Side-chain changes in a minibinder for a Treponema Panacea domain

The surface this binder covers combines an aromatic patch, a glycine-rich loop and a stretch where prolines lead into a tryptophan-bearing helix. It belongs to a Panacea domain-containing protein from Treponema, and the binder is a helical miniprotein of 79 residues. All structures and binding effects here come from modelling, so experiments could tell a different story.

Target sequence: MNAMTIAKYVINKCTLENCPVSNLQLQKILYYIQVAFLKELKYPCFDDPIEAWKFGPVVRSVYYEYSIFGGIPIERIYENIENCVSEKHKKIIDKVINQKKNLPPWALVSDTHEPGKAWSRTYNSQGSSAEIPMEDMRLYG

Starting binder: NEEEEARKILEEAIAKLRKEVKLTKEDLRQIKWELEAVFFWFLRGKLTYKEYEEDLKKLLKIYGMPEKIIEVVEKYMKQ

Modelled complex:
Amino acid sequence: MNAMTIAKYVINKCTLENCPVSNLQLQKILYYIQVAFLKELKYPCFDDPIEAWKFGPVVRSVYYEYSIFGGIPIERIYENIENCVSEKHKKIIDKVINQKKNLPPWALVSDTHEPGKAWSRTYNSQGSSAEIPMEDMRLYG
Amino acid sequence: NEEEEARKILEEAIAKLRKEVKLTKEDLRQIKWELEAVFFWFLRGKLTYKEYEEDLKKLLKIYGMPEKIIEVVEKYMKQ
């Protein structure tokens, strides 16, 4: 799958549940979905690179698509987006969404910045905008 | 009222960040957006006013922002 499809799935689910996500919250949720796939299924949810930006992981295409919202929650509905994701994959994606959707912004940032995790390893060794290796995401989360 | 105060804190913090901290355009945008996200959590009733002030402070601290920016929020917390 591609990251934009998963982003639309996340946005649609959170909007319908009256818990819409902001752009940067969405980026962190996408990161955790990818980690969950790599750990549980041993393959990525999407092939799009995730980059270590100063303030968290980012998928560029999704970040720029929703930049018009700034910090405003993305209240969009995407008809038929659920048909783009298998039931097996939905189970993992929904679990991650349910775990993360109610964490306040500071908690999401704190969690992703934890020393020894994949974002921290890439950012501290290679600097901003470097791609986070999938193996690091699988091993260190 | 609390909504007006919450907005004033947000605006003052962002203005001080823009003026007094060396950040790239992109870094400033991301900090601004995360502070805005906290504000919208407050507006949607997910945070009390006291929780809003505390969460702004936590976020600025996690980002390593100078104490003078954190003091903007702390000024309002003394009420």

The binder's second helix runs from the target's aromatic W53, F55 and Y63, past L24 and K28, to the loop around G71. Its third helix lies against target W106 and V109. Every substitution is in the binder, and each variant is built from and compared with the incumbent, the best design so far.

What happens to binding in the A13L, E34F variant?

Prediction: It likely falls sharply. Position 13, in the first helix, has no lasting target contact with either side chain. E34, in the second helix, touches target L24 and forms a salt bridge with target K28. Phenylalanine keeps L24 and reaches target V109 but cannot pair with the lysine, and binder Q30 and W33 also leave L24. The lost charge pair is a plausible cause, though A13L could contribute by disturbing the binder's fold.

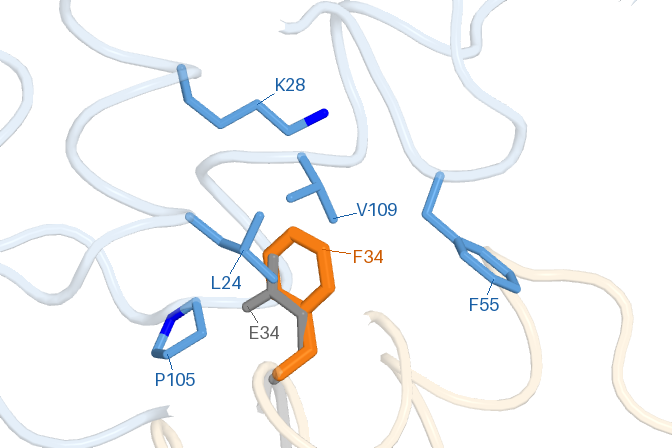
E34F near target L24, K28 and V109, with the old side chain in gray, the new one in orange and target residues in blue. In every panel, a dashed line is a polar contact in that particular model; the text goes by what most predictions agree on, which may be fewer bonds.

So if I introduce Q30Y and K46R, does binding go down?

Prediction: No, it is expected to go up. Tyrosine at 30, in the second helix, keeps glutamine's contacts with target L24, W53, F55 and Y63 and adds a hydrogen bond to target K28. In the loop after that helix, K46 only grazes the target, whereas arginine hydrogen-bonds to target N102 and the backbone of K101. A ring should suit the aromatic patch, and arginine offers more hydrogen-bond donors, but their shares cannot be separated. This variant becomes the incumbent.

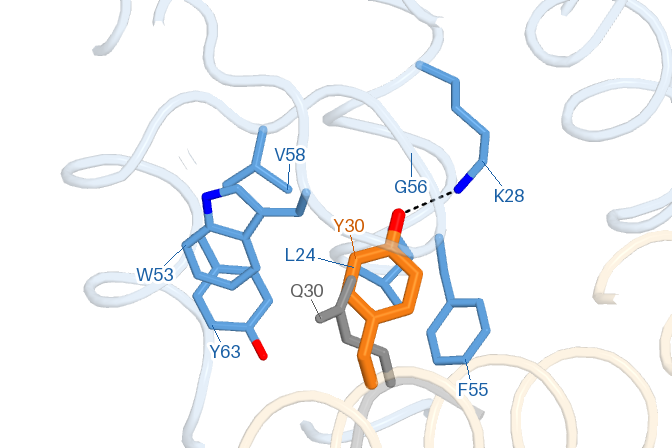
Q30Y among target L24, K28, W53, F55 and Y63.

What is the net effect on binding when the incumbent is altered to give the E36L, L59E variant?

Prediction: A large net loss, and the model can no longer place the binder reliably. In the incumbent, E36 hydrogen-bonds to the backbone of target G71, which a leucine side chain cannot do. L59, in the third helix, rests against target W106 and V109, a greasy setting likely to be costly for glutamate. Either substitution, or both, may be responsible.

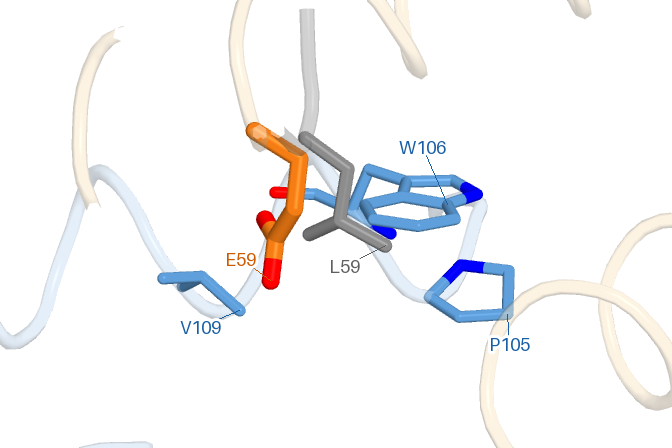
L59E beside target P105, W106 and V109.

For the F40Y variant, which way does binding to the target move?

Prediction: Neither way. Both rings, late in the second helix, lie against target G71, I72 and P73. The added hydroxyl finds no partner on the target and appears to be merely tolerated, so F40 stays.

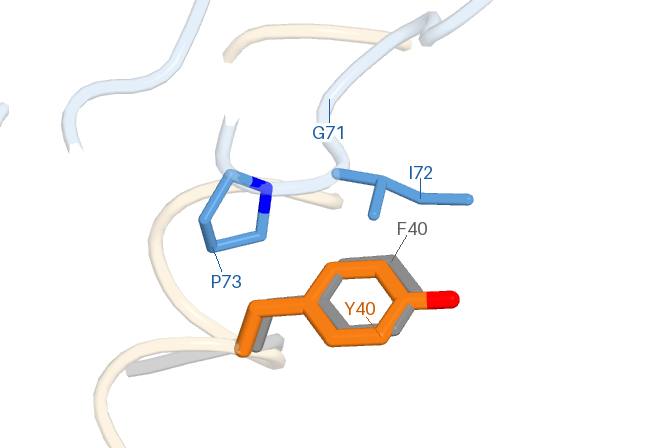
F40Y against target G71, I72 and P73.

What verdict would you give A37G for binding the target?

Prediction: Neutral; computed binding is flat. A37, midway along the second helix, just brushes target S22, G71 and P105, and glycine brushes only G71. Binder I62 also loses target V109. The methyl group seems to contribute little, and glycine's tendency to loosen helices brings no evident penalty. The incumbent stands.

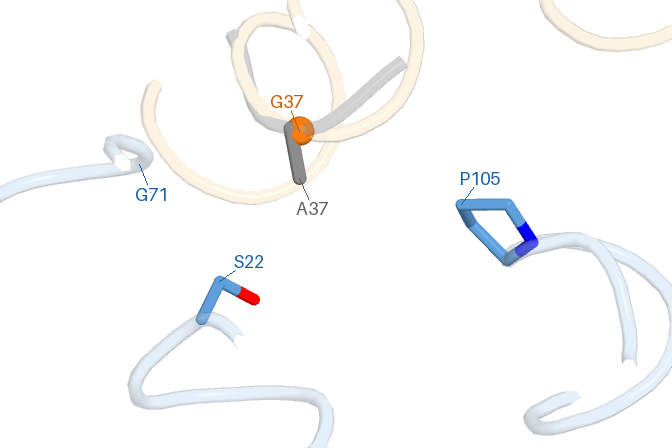
A37G near target S22, G71 and P105.

What happens to binding in the L59Y variant?

Prediction: It likely drops steeply. Tyrosine keeps leucine's contacts with target W106 and V109 and adds P105, while binder Y30 loses its hydrogen bond to target K28. The contacts alone do not explain so large a fall. A bulky, polar-tipped ring may fit poorly where leucine sits comfortably, and touching more of the target need not mean fitting it better.

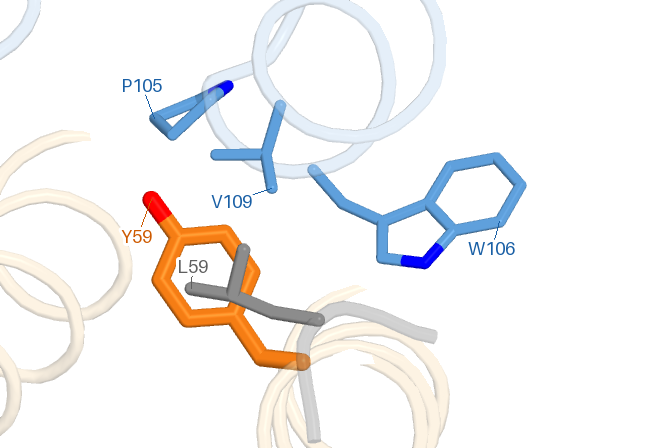
L59Y against target P105, W106 and V109.

So if I introduce W33M, does binding go down?

Prediction: No, it should hold steady. W33, in the second helix, lies against target Y63, S67 and G70. Methionine keeps Y63 and G70 and trades S67 for target N23 and L24. Hydrogen bonds from binder Y30, R44 and D55 to target K28, N18 and W106, respectively, disappear. A flexible hydrophobic chain apparently can stand in for the ring, but without a gain W33 remains.

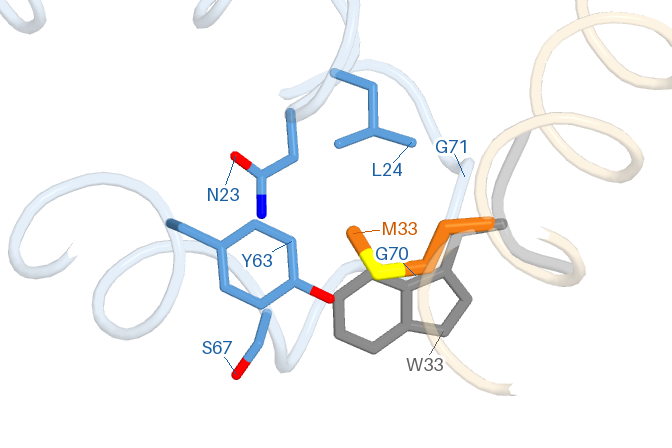
W33M among target N23, L24, Y63, S67 and G70.

What is the net effect on binding of altering the incumbent with Y30W and L47I?

Prediction: No appreciable net effect. Tryptophan keeps tyrosine's nonpolar contacts and spreads to target G56 and V58, but gives up the hydrogen bond to target K28. Loop position 47 makes no persistent target contact either way. Elsewhere, binder D27 gains a salt bridge with target K54, and binder M65 leaves target F55. Gains and losses may cancel, and neither substitution is kept.

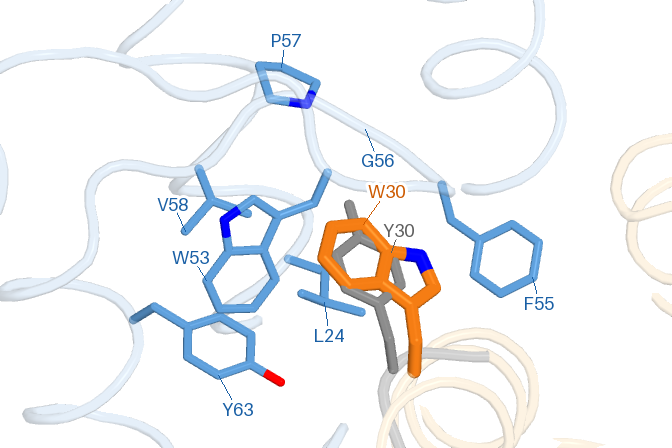
Y30W among target L24, W53, F55, G56, V58 and Y63.

For the F40W, L59F variant, which way does binding to the target move?

Prediction: Downward; modelled binding deteriorates. Tryptophan at 40 holds target I72 and P73 but loses G71. Phenylalanine at 59 adds target P105 to W106 and V109, while neighbouring binder I62 comes off W106. Together with L59Y, this suggests that rings crowd position 59, although F40W may share the blame.

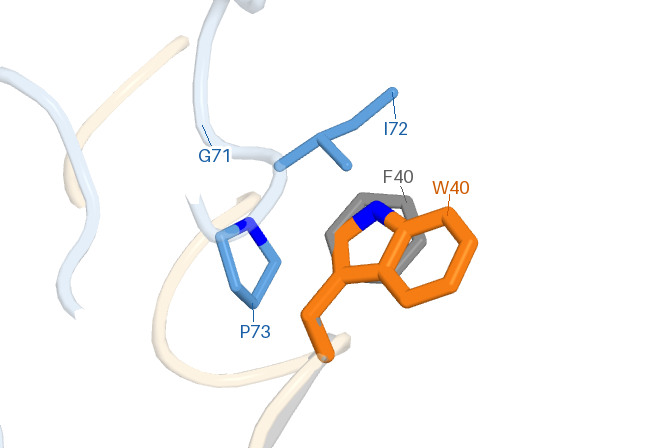
F40W beside target G71, I72 and P73.

What verdict would you give I62Y for binding the target?

Prediction: Neutral, with little change expected. I62, in the third helix, contacts target W106, V109 and S110. Tyrosine exchanges S110 for target H113, with which it forms a hydrogen bond. Meanwhile binder Y30 leaves target W53 and switches its hydrogen bond from target K28 to the backbone of F55. There seems to be room for a ring at 62 but no overall advantage, so isoleucine stays.

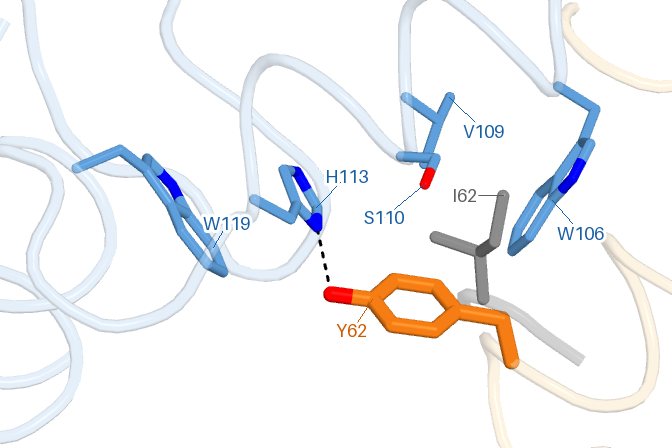
I62Y near target W106, V109, S110 and H113.

What happens to binding in the R44Y variant?

Prediction: It likely stays put. R44, at the end of the second helix, hydrogen-bonds to target N18, touches P20 and forms a salt bridge with E75. Tyrosine instead leans on target P73 and hydrogen-bonds to E75. A neutral donor seems to serve this acidic edge about as well as a charged one. The incumbent is unchanged.

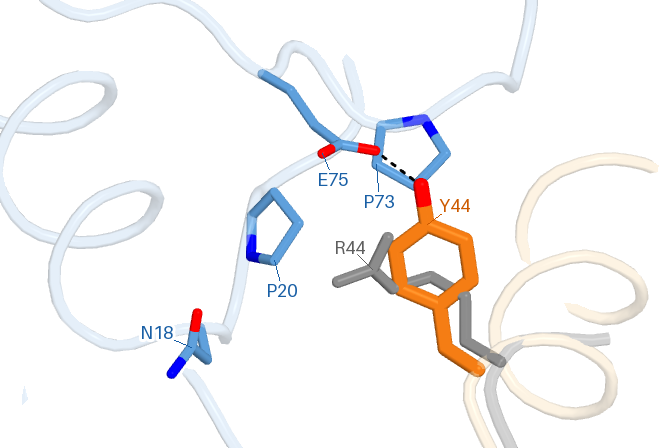
R44Y among target N18, P20, P73 and E75.

So if I introduce V38F, does binding go down?

Prediction: Yes, it is expected to drop. V38, in the second helix, sits against target P105, and phenylalanine extends to W106 as well. However, binder R44 loses target N18 and P20, and binder I62 loses target V109. The larger side chain may act as a wedge, shifting the binder at the expense of contacts elsewhere.

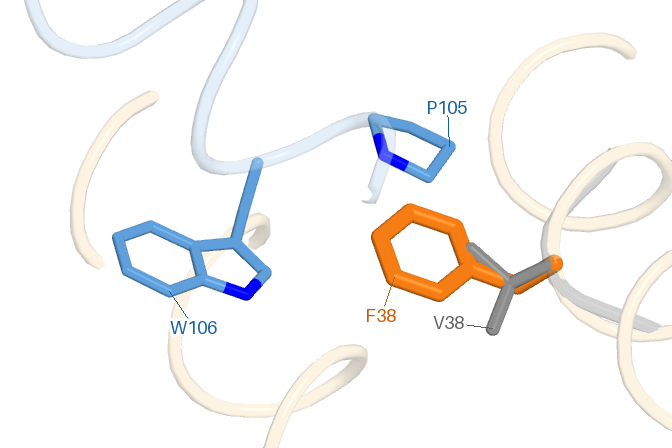
V38F against target P105 and W106.

What is the net effect on binding when the incumbent becomes the L23W variant?

Prediction: Essentially none. From the loop before the second helix, leucine and tryptophan both touch target K54 and F55. The extra bulk reaches nothing new, which may explain why it earns nothing, and L23 is retained.

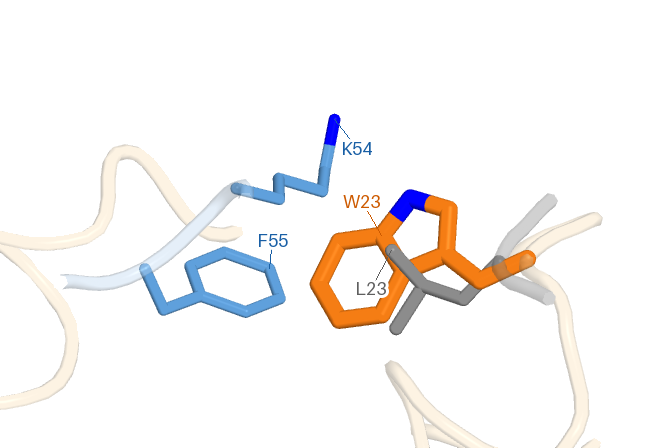
L23W beside target K54 and F55.

For the E34R, E36K variant, which way does binding to the target move?

Prediction: Steeply downward, with no trustworthy model of the complex. In the incumbent, E34 pairs with target K28 and E36 accepts a hydrogen bond from the backbone of target G71. Arginine would bring a positive charge up to that lysine, and lysine's side chain cannot accept the backbone hydrogen bond. Both reversals look chemically unsuitable, but neither is tested alone.

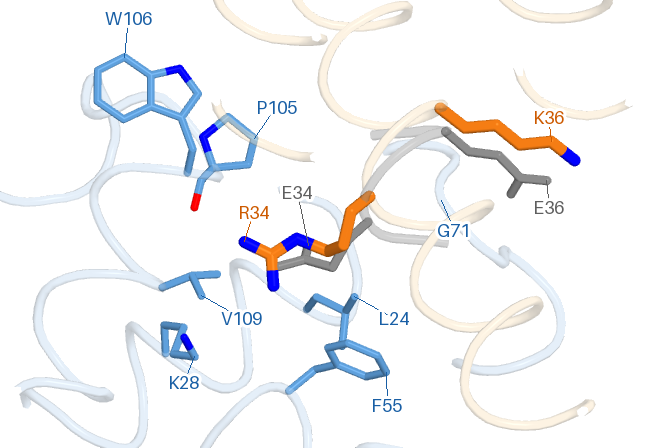
E34R and E36K near target L24, K28 and G71.

What verdict would you give L23V with F40M for binding the target?

Prediction: Unfavourable; modelled binding goes down. The shorter valine no longer holds leucine's contacts with target K54 and F55. Methionine at 40 keeps target I72 and P73 but loses G71. Reduced nonpolar coverage at either end of the second helix could account for the decline, with the split unknown.

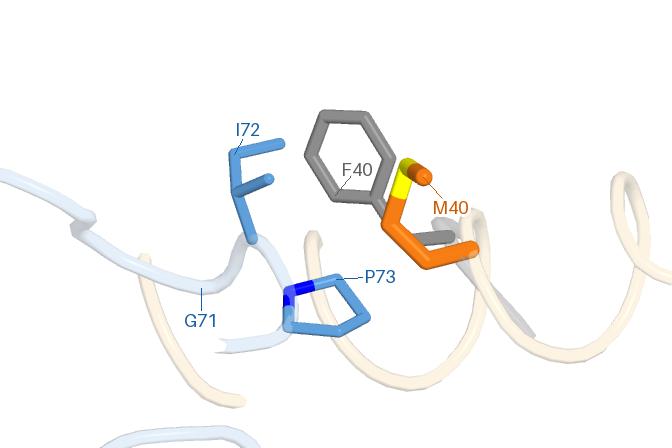
F40M beside target G71, I72 and P73.

What happens to binding in the E26M variant?

Prediction: It likely stays level. In the incumbent, E26, early in the second helix, only skims target W53, Y63 and Y64. Methionine settles against W53, but binder Y30 loses its contact with target Y63 and its hydrogen bond to target K28. Trading the charge for a nonpolar contact seems to achieve little, and the substitution is dropped.

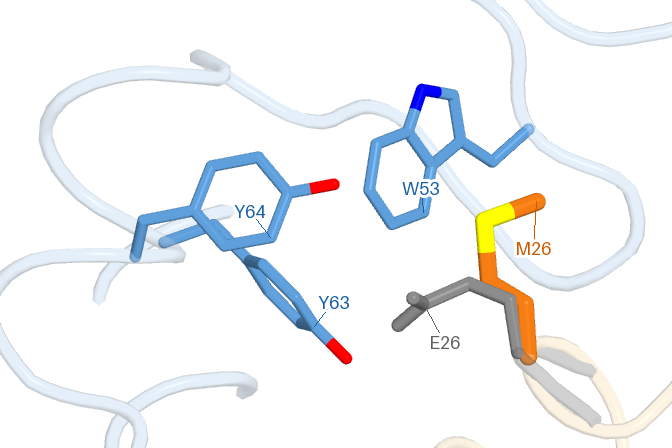
E26M near target W53, Y63 and Y64.

So if I introduce E26R, does binding go down?

Prediction: No, it should go up. Arginine lies along target W53, which glutamate only skims, and hydrogen-bonds to target S128 and S129. The gain comes despite the like charge of nearby target R60 and the loss of binder Y30's contact with target Y63. Since methionine also removes the acid and reaches W53 without benefit, the serine hydrogen bonds are the likeliest explanation. This variant becomes the incumbent.

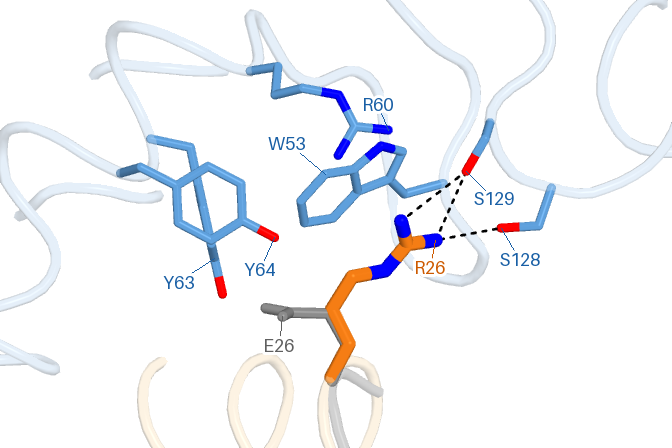
E26R among target W53, R60, S128 and S129.

What is the net effect on binding when this R26 incumbent receives W33M?

Prediction: No real net effect. Methionine again swaps target S67 for N23 and L24 while keeping Y63 and G70. This time binder R29 gains a hydrogen bond to the backbone of target S67, and binder Y30 regains target Y63. Position 33 looks accommodating in both backgrounds, and tryptophan stays.

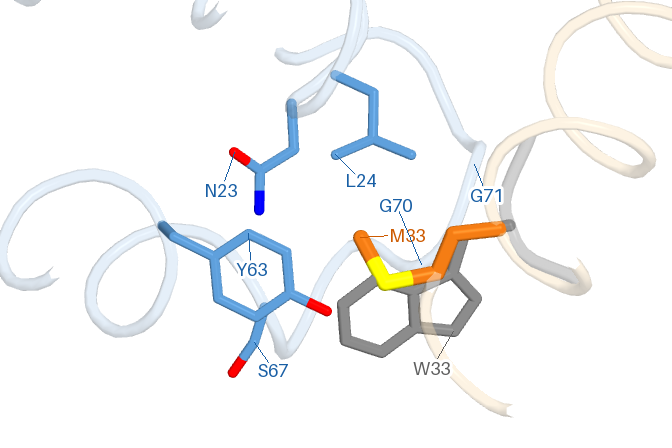
W33M near target N23, L24, Y63, S67 and G70.

For the I31V, W33M variant, which way does binding to the target move?

Prediction: There is no clear movement. Valine at 31, in the second helix, preserves isoleucine's contact with target F55, and methionine makes the same exchange as before. Binder L59 gains target V109, while binder Y30 loses its hydrogen bond to target K28 and binder I62 leaves target H113. With W33M neutral alone, isoleucine's extra carbon appears dispensable. Neither substitution is adopted.

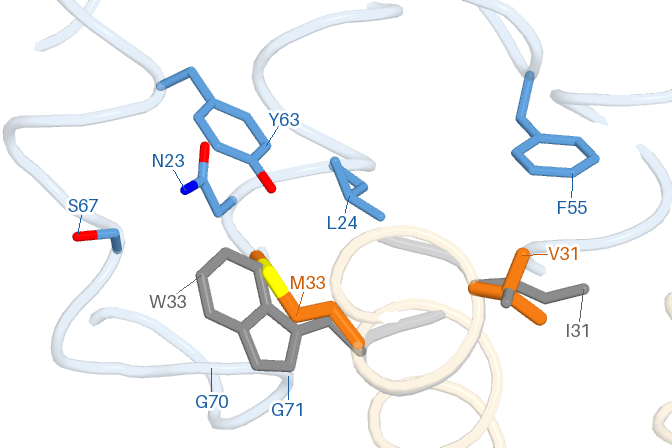
I31V and W33M near target L24, F55, Y63 and G70.

The best design overall carries E26R, Q30Y and K46R. It is predicted to bind better than the starting binder, and its interface is modelled with confidence.

Final binder: NEEEEARKILEEAIAKLRKEVKLTKRDLRYIKWELEAVFFWFLRGRLTYKEYEEDLKKLLKIYGMPEKIIEVVEKYMKQ

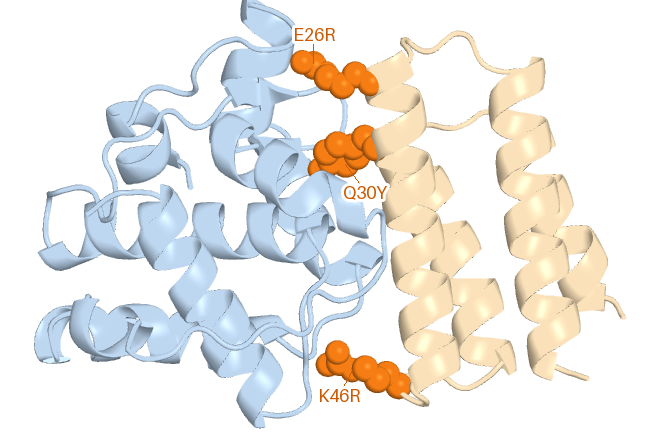
The whole final complex, with the target in pale blue, the binder in pale orange and the side chains that differ from the start as orange spheres.

What does this target want from a binder?

The predictions favour a largely nonpolar core with well-matched polar partners. They favour an aromatic at binder position 30 against target L24, W53 and F55, and arginines at 26 and 46 that reach target S128 and S129 and target K101 and N102, respectively. Y30 and R46 are supported only as a pair. The predictions also favour keeping E34 opposite target K28 and E36 at the G71 backbone, though each is changed only alongside another substitution.

Around target P105 and W106, the preferred side chains are modest and aliphatic, valine at 38 and leucine at 59. Binder W41 also covers P105 but is never varied. Phenylalanine or tyrosine suits position 40, leucine or tryptophan suits 23, and positions 31, 33, 37, 44 and 62 tolerate the alternatives tried.

The computed results argue against rings at 38 or 59, against giving up the glutamates at 34 and 36, and, less certainly, against a charge at 59 or slimmer side chains at 23 and 40 together. On this surface, added bulk often touches more of the target without improving predicted binding.